Side-chain changes in a minibinder against YhjH

The target is the cyclic di-GMP phosphodiesterase YhjH from Yokenella regensburgei.

Target sequence: MTRDVFVTLNIDDEIADYILDNQDIAEFLLQHRFLRLEIDEAFSEFHSKSKMIKLRMLSQLSHLWLGGFGGGLTNLTLLERVSFEYIKLDRLFFLSHFDTHSLYHLCSYASRSSQGIIVDGVDNEEQQQASWALGAVAASGELWKPLNYCAGE

Starting binder sequence: MSEEELKKEILKLAAEAADAKEKENIKEYLEKKLEVAVEFKKLILKEEGKDSNEPLIVEITVERKEGEKNPPVVVKFSFELKEKKKN

Co-folded model of the target and the binder:
Amino acid sequence: MTRDVFVTLNIDDEIADYILDNQDIAEFLLQHRFLRLEIDEAFSEFHSKSKMIKLRMLSQLSHLWLGGFGGGLTNLTLLERVSFEYIKLDRLFFLSHFDTHSLYHLCSYASRSSQGIIVDGVDNEEQQQASWALGAVAASGELWKPLNYCAGE
Amino acid sequence: MSEEELKKEILKLAAEAADAKEKENIKEYLEKKLEVAVEFKKLILKEEGKDSNEPLIVEITVERKEGEKNPPVVVKFSFELKEKKKN
Repeated sequence: MTRDVFVTLNIDDEIADYILDNQDIAEFLLQHRFLRLEIDEAFSEFHSKSKMIKLRMLSQLSHLWLGGFGGGLTNLTLLERVSFEYIKLDRLFFLSHFDTHSLYHLCSYASRSSQGIIVDGVDNEEQQQASWALGAVAASGELWKPLNYCAGE
Repeated sequence: MSEEELKKEILKLAAEAADAKEKENIKEYLEKKLEVAVEFKKLILKEEGKDSNEPLIVEITVERKEGEKNPPVVVKFSFELKEKKKN
């Protein structure tokens, strides 16, 4: 049995439009279920009161991840209208707020709305403990250097 | 395919994706980035092998660093899920 691997692809509005306009790309996503689409808070539908048409169509092709949560104009009602598999907390927001009750409650809400939260920017053991105290199910950062791979080695 | 051959193929595909992005060719950019994702998954499975039932999460970046003329580097972030909420 091989280890499961999820490969995330950062999707902006232009790439989303291309995916939705091209059936062969849509079929590729459906055939490669290890792929995940990461949507950042800058995505246009987060800033409108639209019906989230593009996000709903993308969710039919792959599981969606929310990136940069808490770092901008996060709309919490979005989490009730679009299903995100995992929610990645914004690095700077985590680093500046990790010892607050408000961040804890926000993370509790995000965890109930998804499979869990992921914390970027864990560079030391104090931050690792803080991320687990917030209920994070995974983390990334300099603490795991052996897991980072740079092409060109 | 050997690990080294796979790394060379990934770097070639990543360079093609970066070139396509610079030319604003979204079709080629996305298609090449998807090929990188498939080949990179193979590399990770070879390097990690069968060592854990916990998922590995990878993020791929194929953009050239500012000021560099060489092929782009694929930046991977890997982290482990602390608890499994799915089968």

All structures and effects on binding described here are predicted by computation, and none has been measured in the laboratory.

L30Q, made on the starting design, is predicted to be strongly deleterious. Leu30, in the binder's second helix, rests against target Ile15, Tyr18 and Ile19, whereas with Gln the complex cannot be modelled with confidence. Burying a polar amide in this hydrophobic patch is probably costly. The starting design remains the current lead.

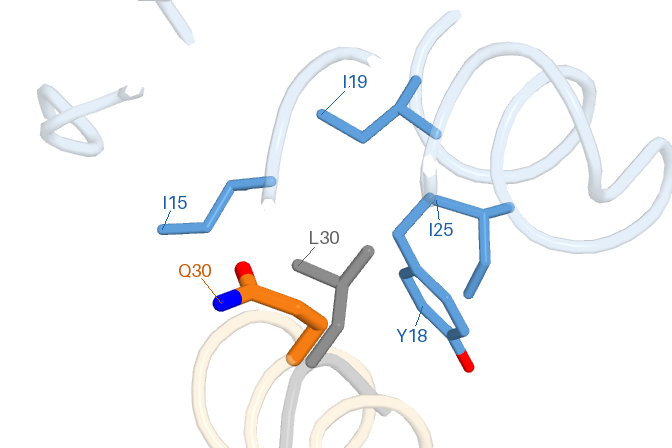
L30Q is shown with target Ile15, Tyr18, Ile19 and Ile25, with the old side chain gray, the new one orange and target residues blue. Each close-up shows one of several predicted models, with close polar atoms joined by dashes; the discussion ignores those that don't recur across predictions.

The L34K design is a poorer predicted binder than the current lead. Leu34, a turn further along the helix, contacts target Ile25 and Phe28, but Lys finds no stable partner. The binder shifts, losing its contacts from Pro55 and Leu56 to target Arg3 and Asp4 while gaining others through Pro72 and Phe79. A charged side chain appears ill suited to this nonpolar surface.

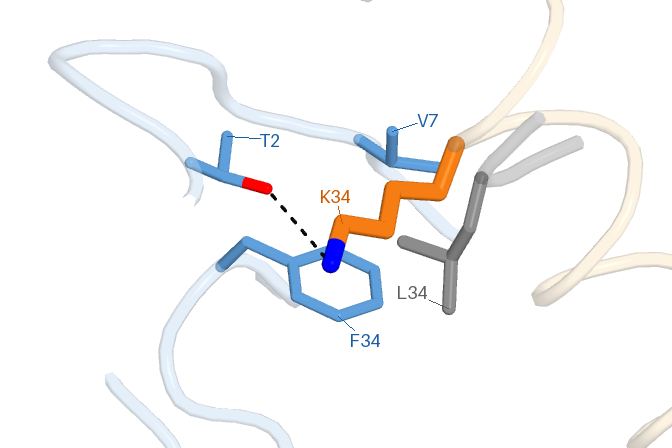
L34K is shown with target Thr2, Val7 and Phe34, with the old binder overlaid on the new pose.

At the same position, L34F is predicted to be deleterious. The ring keeps target Ile25 and Phe28 and also reaches Leu9 and Leu29, but binder Leu30 trades target Ile19 for Ile25. Together with the Lys result, this suggests that the site needs a side chain of about leucine's size and shape as well as its hydrophobicity. Leu34 is retained.

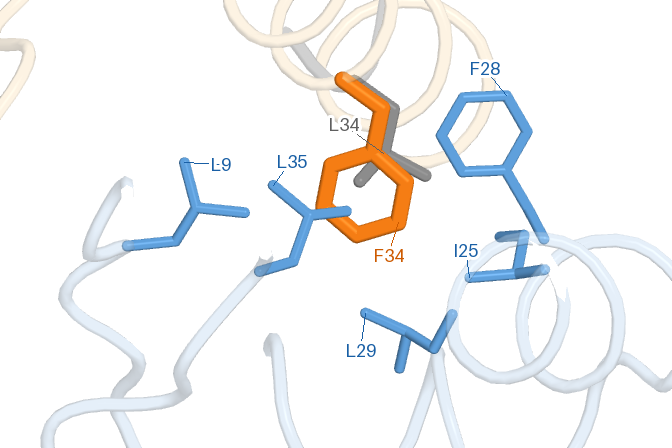
L34F is shown with target Leu9, Ile25, Phe28, Leu29 and Leu35.

A37L is predicted to be neutral. Ala37, also in the second helix, only grazes the target, while Leu fits against target Val7, Leu9 and Leu35. Binder Val58 loses its own packing with Val7, however, and binder Glu59 comes near the like-charged target Asp120. These effects may cancel, and the change is not kept.

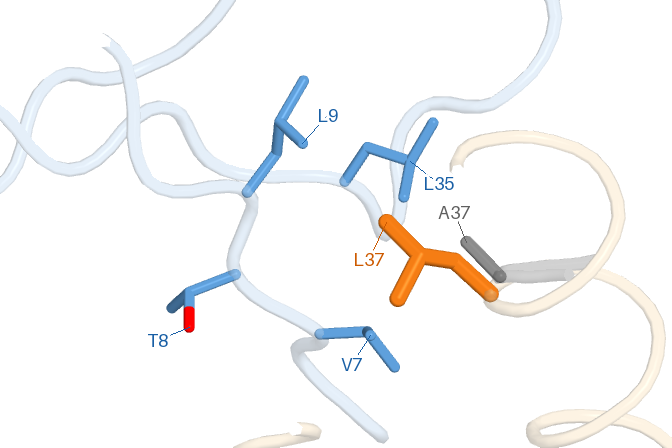
A37L is shown with target Val7, Thr8, Leu9 and Leu35.

E80V, in the binder's second strand, leaves predicted binding about the same. Val lies against target Ala138 and Ala139, which Glu hardly reaches, while binder Lys82 loses its packing with target Val137. Valine suits a strand and small nonpolar neighbours, but it brings no evident net gain and the current lead stands.

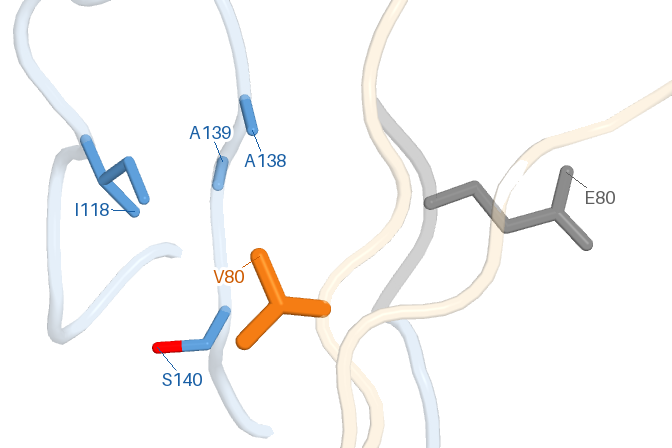
E80V is shown with target Ile118, Ala138, Ala139 and Ser140, with the old binder overlaid on the new pose.

The K41Y design is neither a better nor a poorer predicted binder. Lys41, in the second helix, contacts target Val5 and Phe34, and Tyr keeps both and adds Val7. The hydrocarbon portion of lysine may already supply the packing this site needs, and Lys41 stays.

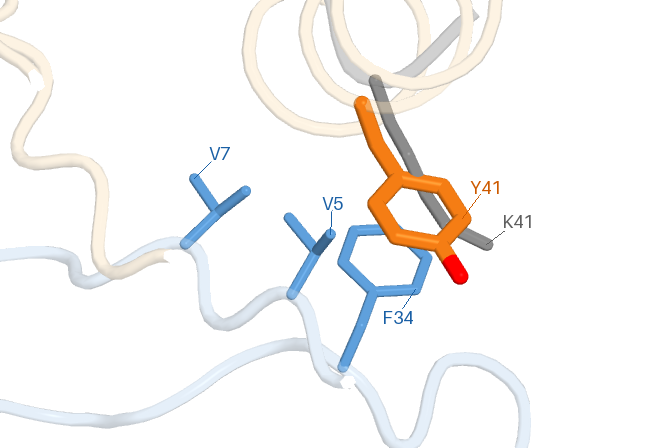
K41Y is shown with target Val5, Val7 and Phe34.

E31I gives a poorer predicted binder and is discarded. Glu31 sits in the second helix at the edge of the interface, just brushing target Tyr18 and Ile25, and Ile makes no lasting contact there. Target Ile25 also switches partners from binder Leu34 to Leu30. A β-branched residue, less favorable in a helix than Glu, may disturb the neighbouring leucines while offering nothing in return.

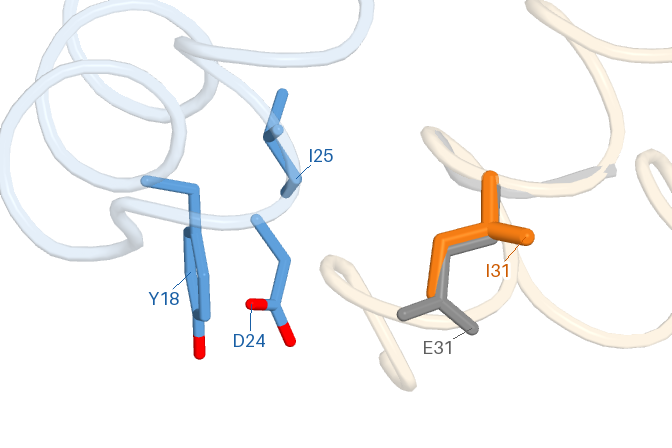
E31I is shown with target Tyr18, Asp24 and Ile25.

F77Y, in the second strand, is predicted to be beneficial. Phe77 has only a glancing contact with target Asn148, whereas Tyr rests on target Leu147, and binder Phe79 gains target Trp144. The strand may sit more closely against this loop of the target, although no hydrogen bond from the new hydroxyl appears to explain why. This design becomes the current lead.

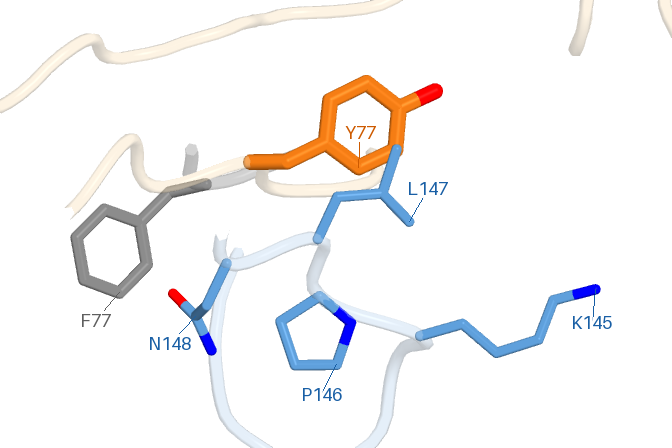
F77Y is shown with target Lys145, Pro146, Leu147 and Asn148.

Repeated with Tyr77 in place, E80V is again predicted to be neutral. Here Glu80 already contacts target Ala138, while Val only skims Val137 and Ala138, and binder Leu81 loses target Trp144. Neither background favors Val over Glu, so this side chain probably contributes little, and Glu80 is retained.

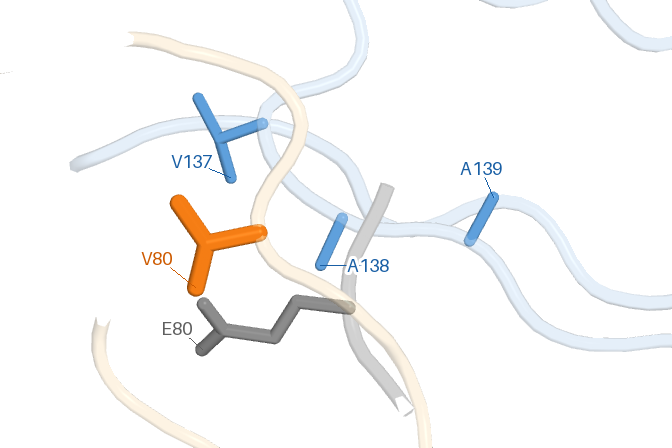
E80V is shown with target Val137, Ala138 and Ala139.

V75A has little effect on predicted binding and is not adopted. Val75, in the second strand, lies loosely beside target Leu147, Asn148 and Tyr149. Ala sits against Leu147 and forms a backbone hydrogen bond with it, while binder Leu81 loses target Trp144. The smaller residue may allow a closer approach locally without improving the fit overall.

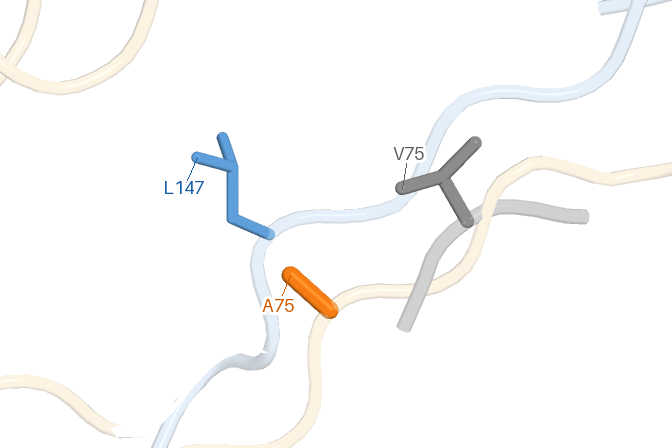
V75A is shown with target Leu147, with the old binder overlaid on the new pose.

A neutral prediction follows for K33R, in the second helix. Both side chains contact target Leu9, and the guanidinium of Arg adds a hydrogen bond to the backbone of target Thr8. Binder Glu59 loses its hydrogen bond to target Asn10, so one polar interaction seems simply to replace another. Lys33 stays.

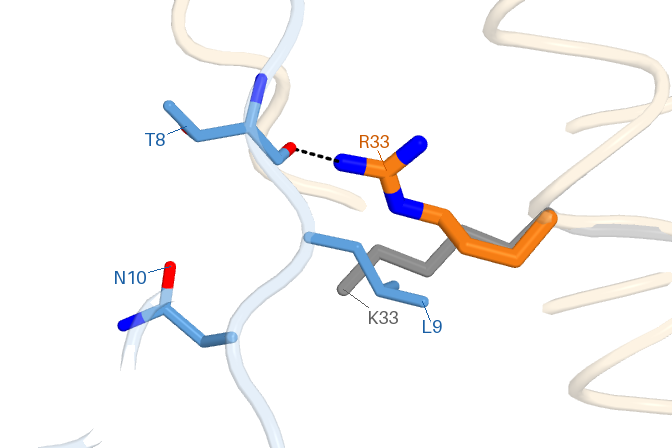
K33R is shown with target Thr8, Leu9 and Asn10.

The V74I design is comparable to the current lead as a predicted binder and does not replace it. Val and Ile at this second-strand position both make only marginal contact with target Asn148 and Tyr149, so the extra carbon seems to find nothing to fill. Binder Leu81 loses target Trp144 at no evident cost.

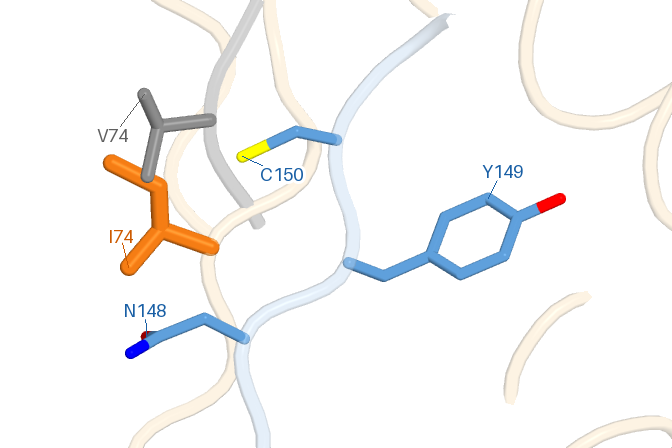
V74I is shown with target Asn148, Tyr149 and Cys150.

L81M is predicted to be neutral. Leu81, in the loop after the second strand, contacts target Trp132, Ala138, Ala139 and Trp144, of which the more flexible Met keeps only Ala138. The contacts do not explain why so much packing can be lost without penalty. Leu81 is retained.

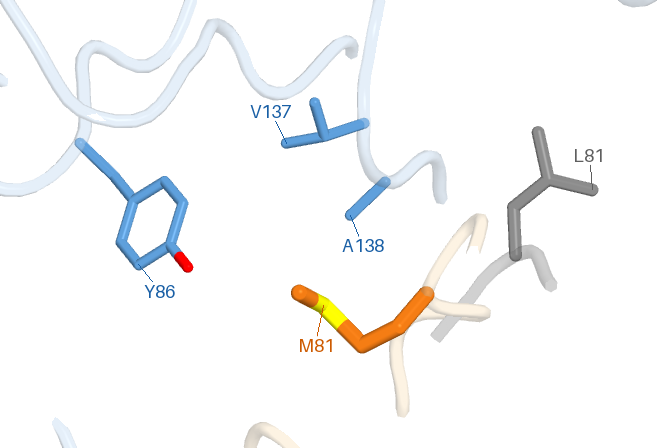
L81M is shown with target Tyr86, Val137 and Ala138, with the old binder overlaid on the new pose.

For E83Q, in the same loop, predicted binding is essentially unchanged. Glu and Gln are similar in shape and both lie against target Trp132, which suggests that the charge is unimportant to this contact. The change is not carried forward.

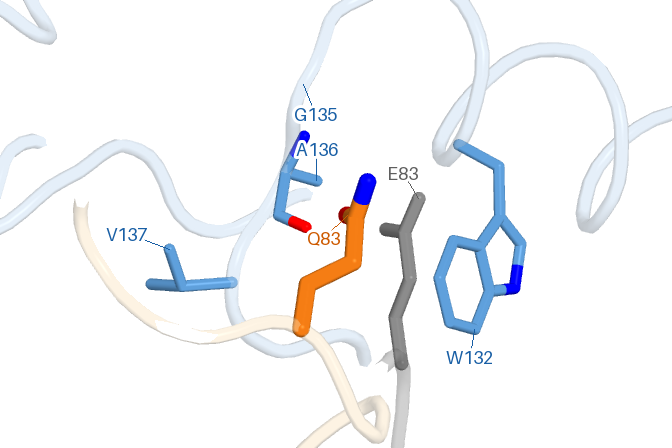
E83Q is shown with target Trp132, Gly135, Ala136 and Val137.

Y29V is predicted to be deleterious and is not kept. In the current lead, Tyr29 of the second helix only lightly touches target Ile15. Val makes no persistent contact, and binder Lys33 loses target Leu9. The large ring may support the surrounding packing, or the β-branched Val may suit the helix poorly.

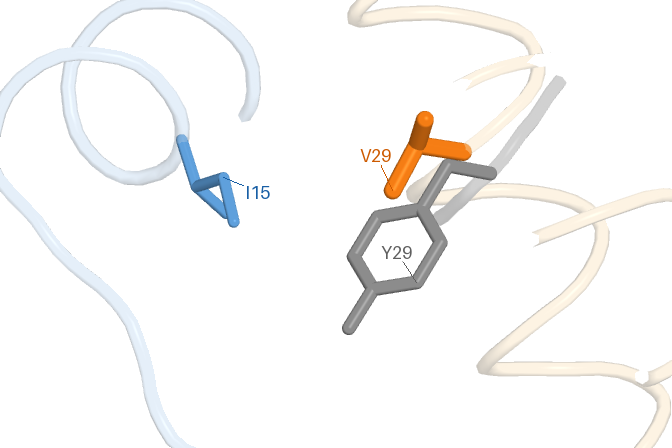
Y29V is shown with target Ile15.

The I26F design is a much poorer predicted binder. Ile and Phe both contact target Glu14 and Tyr18, so the local contacts do not account for the result. At the far end of the second helix, however, binder Leu45 loses target Val5 and binder Glu48 loses a backbone hydrogen bond to target Arg3. Binder Glu31 also approaches the like-charged target Asp24. The bulkier ring may tilt the helix out of place, and Ile26 is retained.

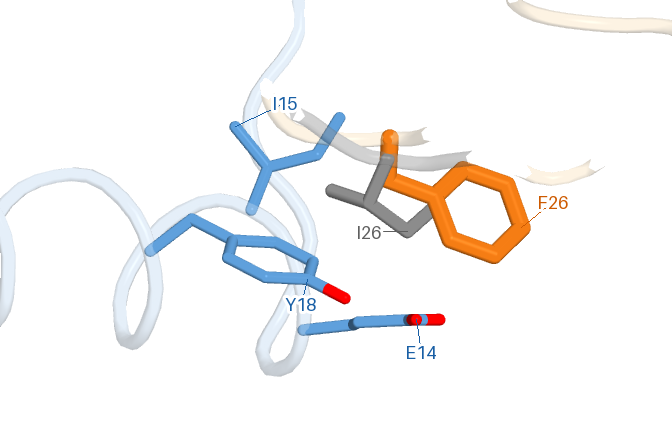
I26F is shown with target Glu14, Ile15 and Tyr18.

K50E, in the loop after the second helix, yields a better predicted binder. Lys50 has no consistent partner, whereas Glu50 forms a backbone-to-backbone hydrogen bond with target Arg3. Binder Gly49 and Ser52 also engage Arg3, and binder Val38 gains target Phe34, although the hydrogen bond from binder Glu59 to target Asn10 is lost. No salt bridge to Arg3 is modelled, but reversing the charge may let the loop settle around this positive residue. The design becomes the current lead.

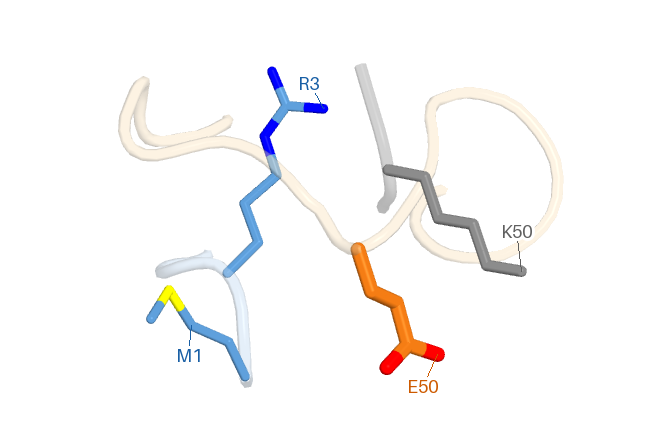
K50E is shown with target Met1 and Arg3.

The best design overall carries K50E/F77Y. It is a much better predicted binder than the starting design, and its interface is modelled with confidence.

Final binder sequence: MSEEELKKEILKLAAEAADAKEKENIKEYLEKKLEVAVEFKKLILKEEGEDSNEPLIVEITVERKEGEKNPPVVVKYSFELKEKKKN

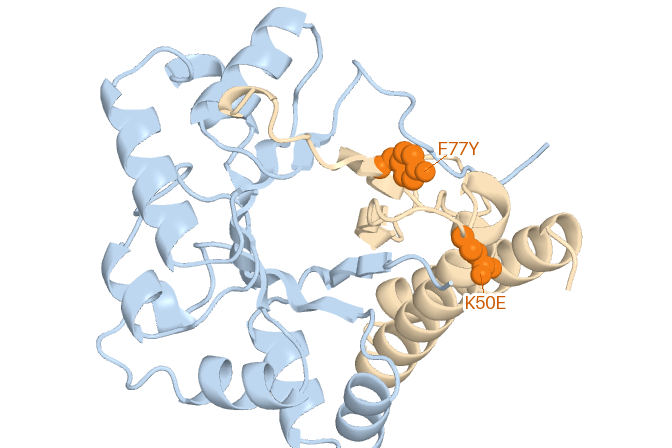
The final complex is shown with the target pale blue, the binder pale orange and the side chains that differ from the start as orange spheres.

The predictions favor a binder whose second helix presents medium-sized aliphatic side chains to the target's helical patch: Ile26 against Glu14 and Tyr18, Leu30 against Ile15 and Ile19, and Leu34 against Ile25 and Phe28. Beside these, Tyr is preferred to Val at position 29 and Glu to Ile at position 31. In the final model, binder Leu56, Val58 and Ile60 also pair through their backbones with target residues 4 to 8, and binder residues 73 to 81 run along target residues 137 to 149, although the first of these pairings is not probed by any change.

The predicted gains lie outside the helical patch. Glu is favored over Lys at binder position 50, near target Arg3, and Tyr over Phe at position 77, though the Tyr77 contact with target Leu147 does not persist in the final model. Binder positions 33, 37, 41, 74, 75, 80, 81 and 83 tolerate the changes tried, and added contacts there bring no predicted benefit. The changes to avoid, according to the predictions, are polar or charged residues at the buried positions 30 and 34, and bulky aromatic rings at positions 26 and 34.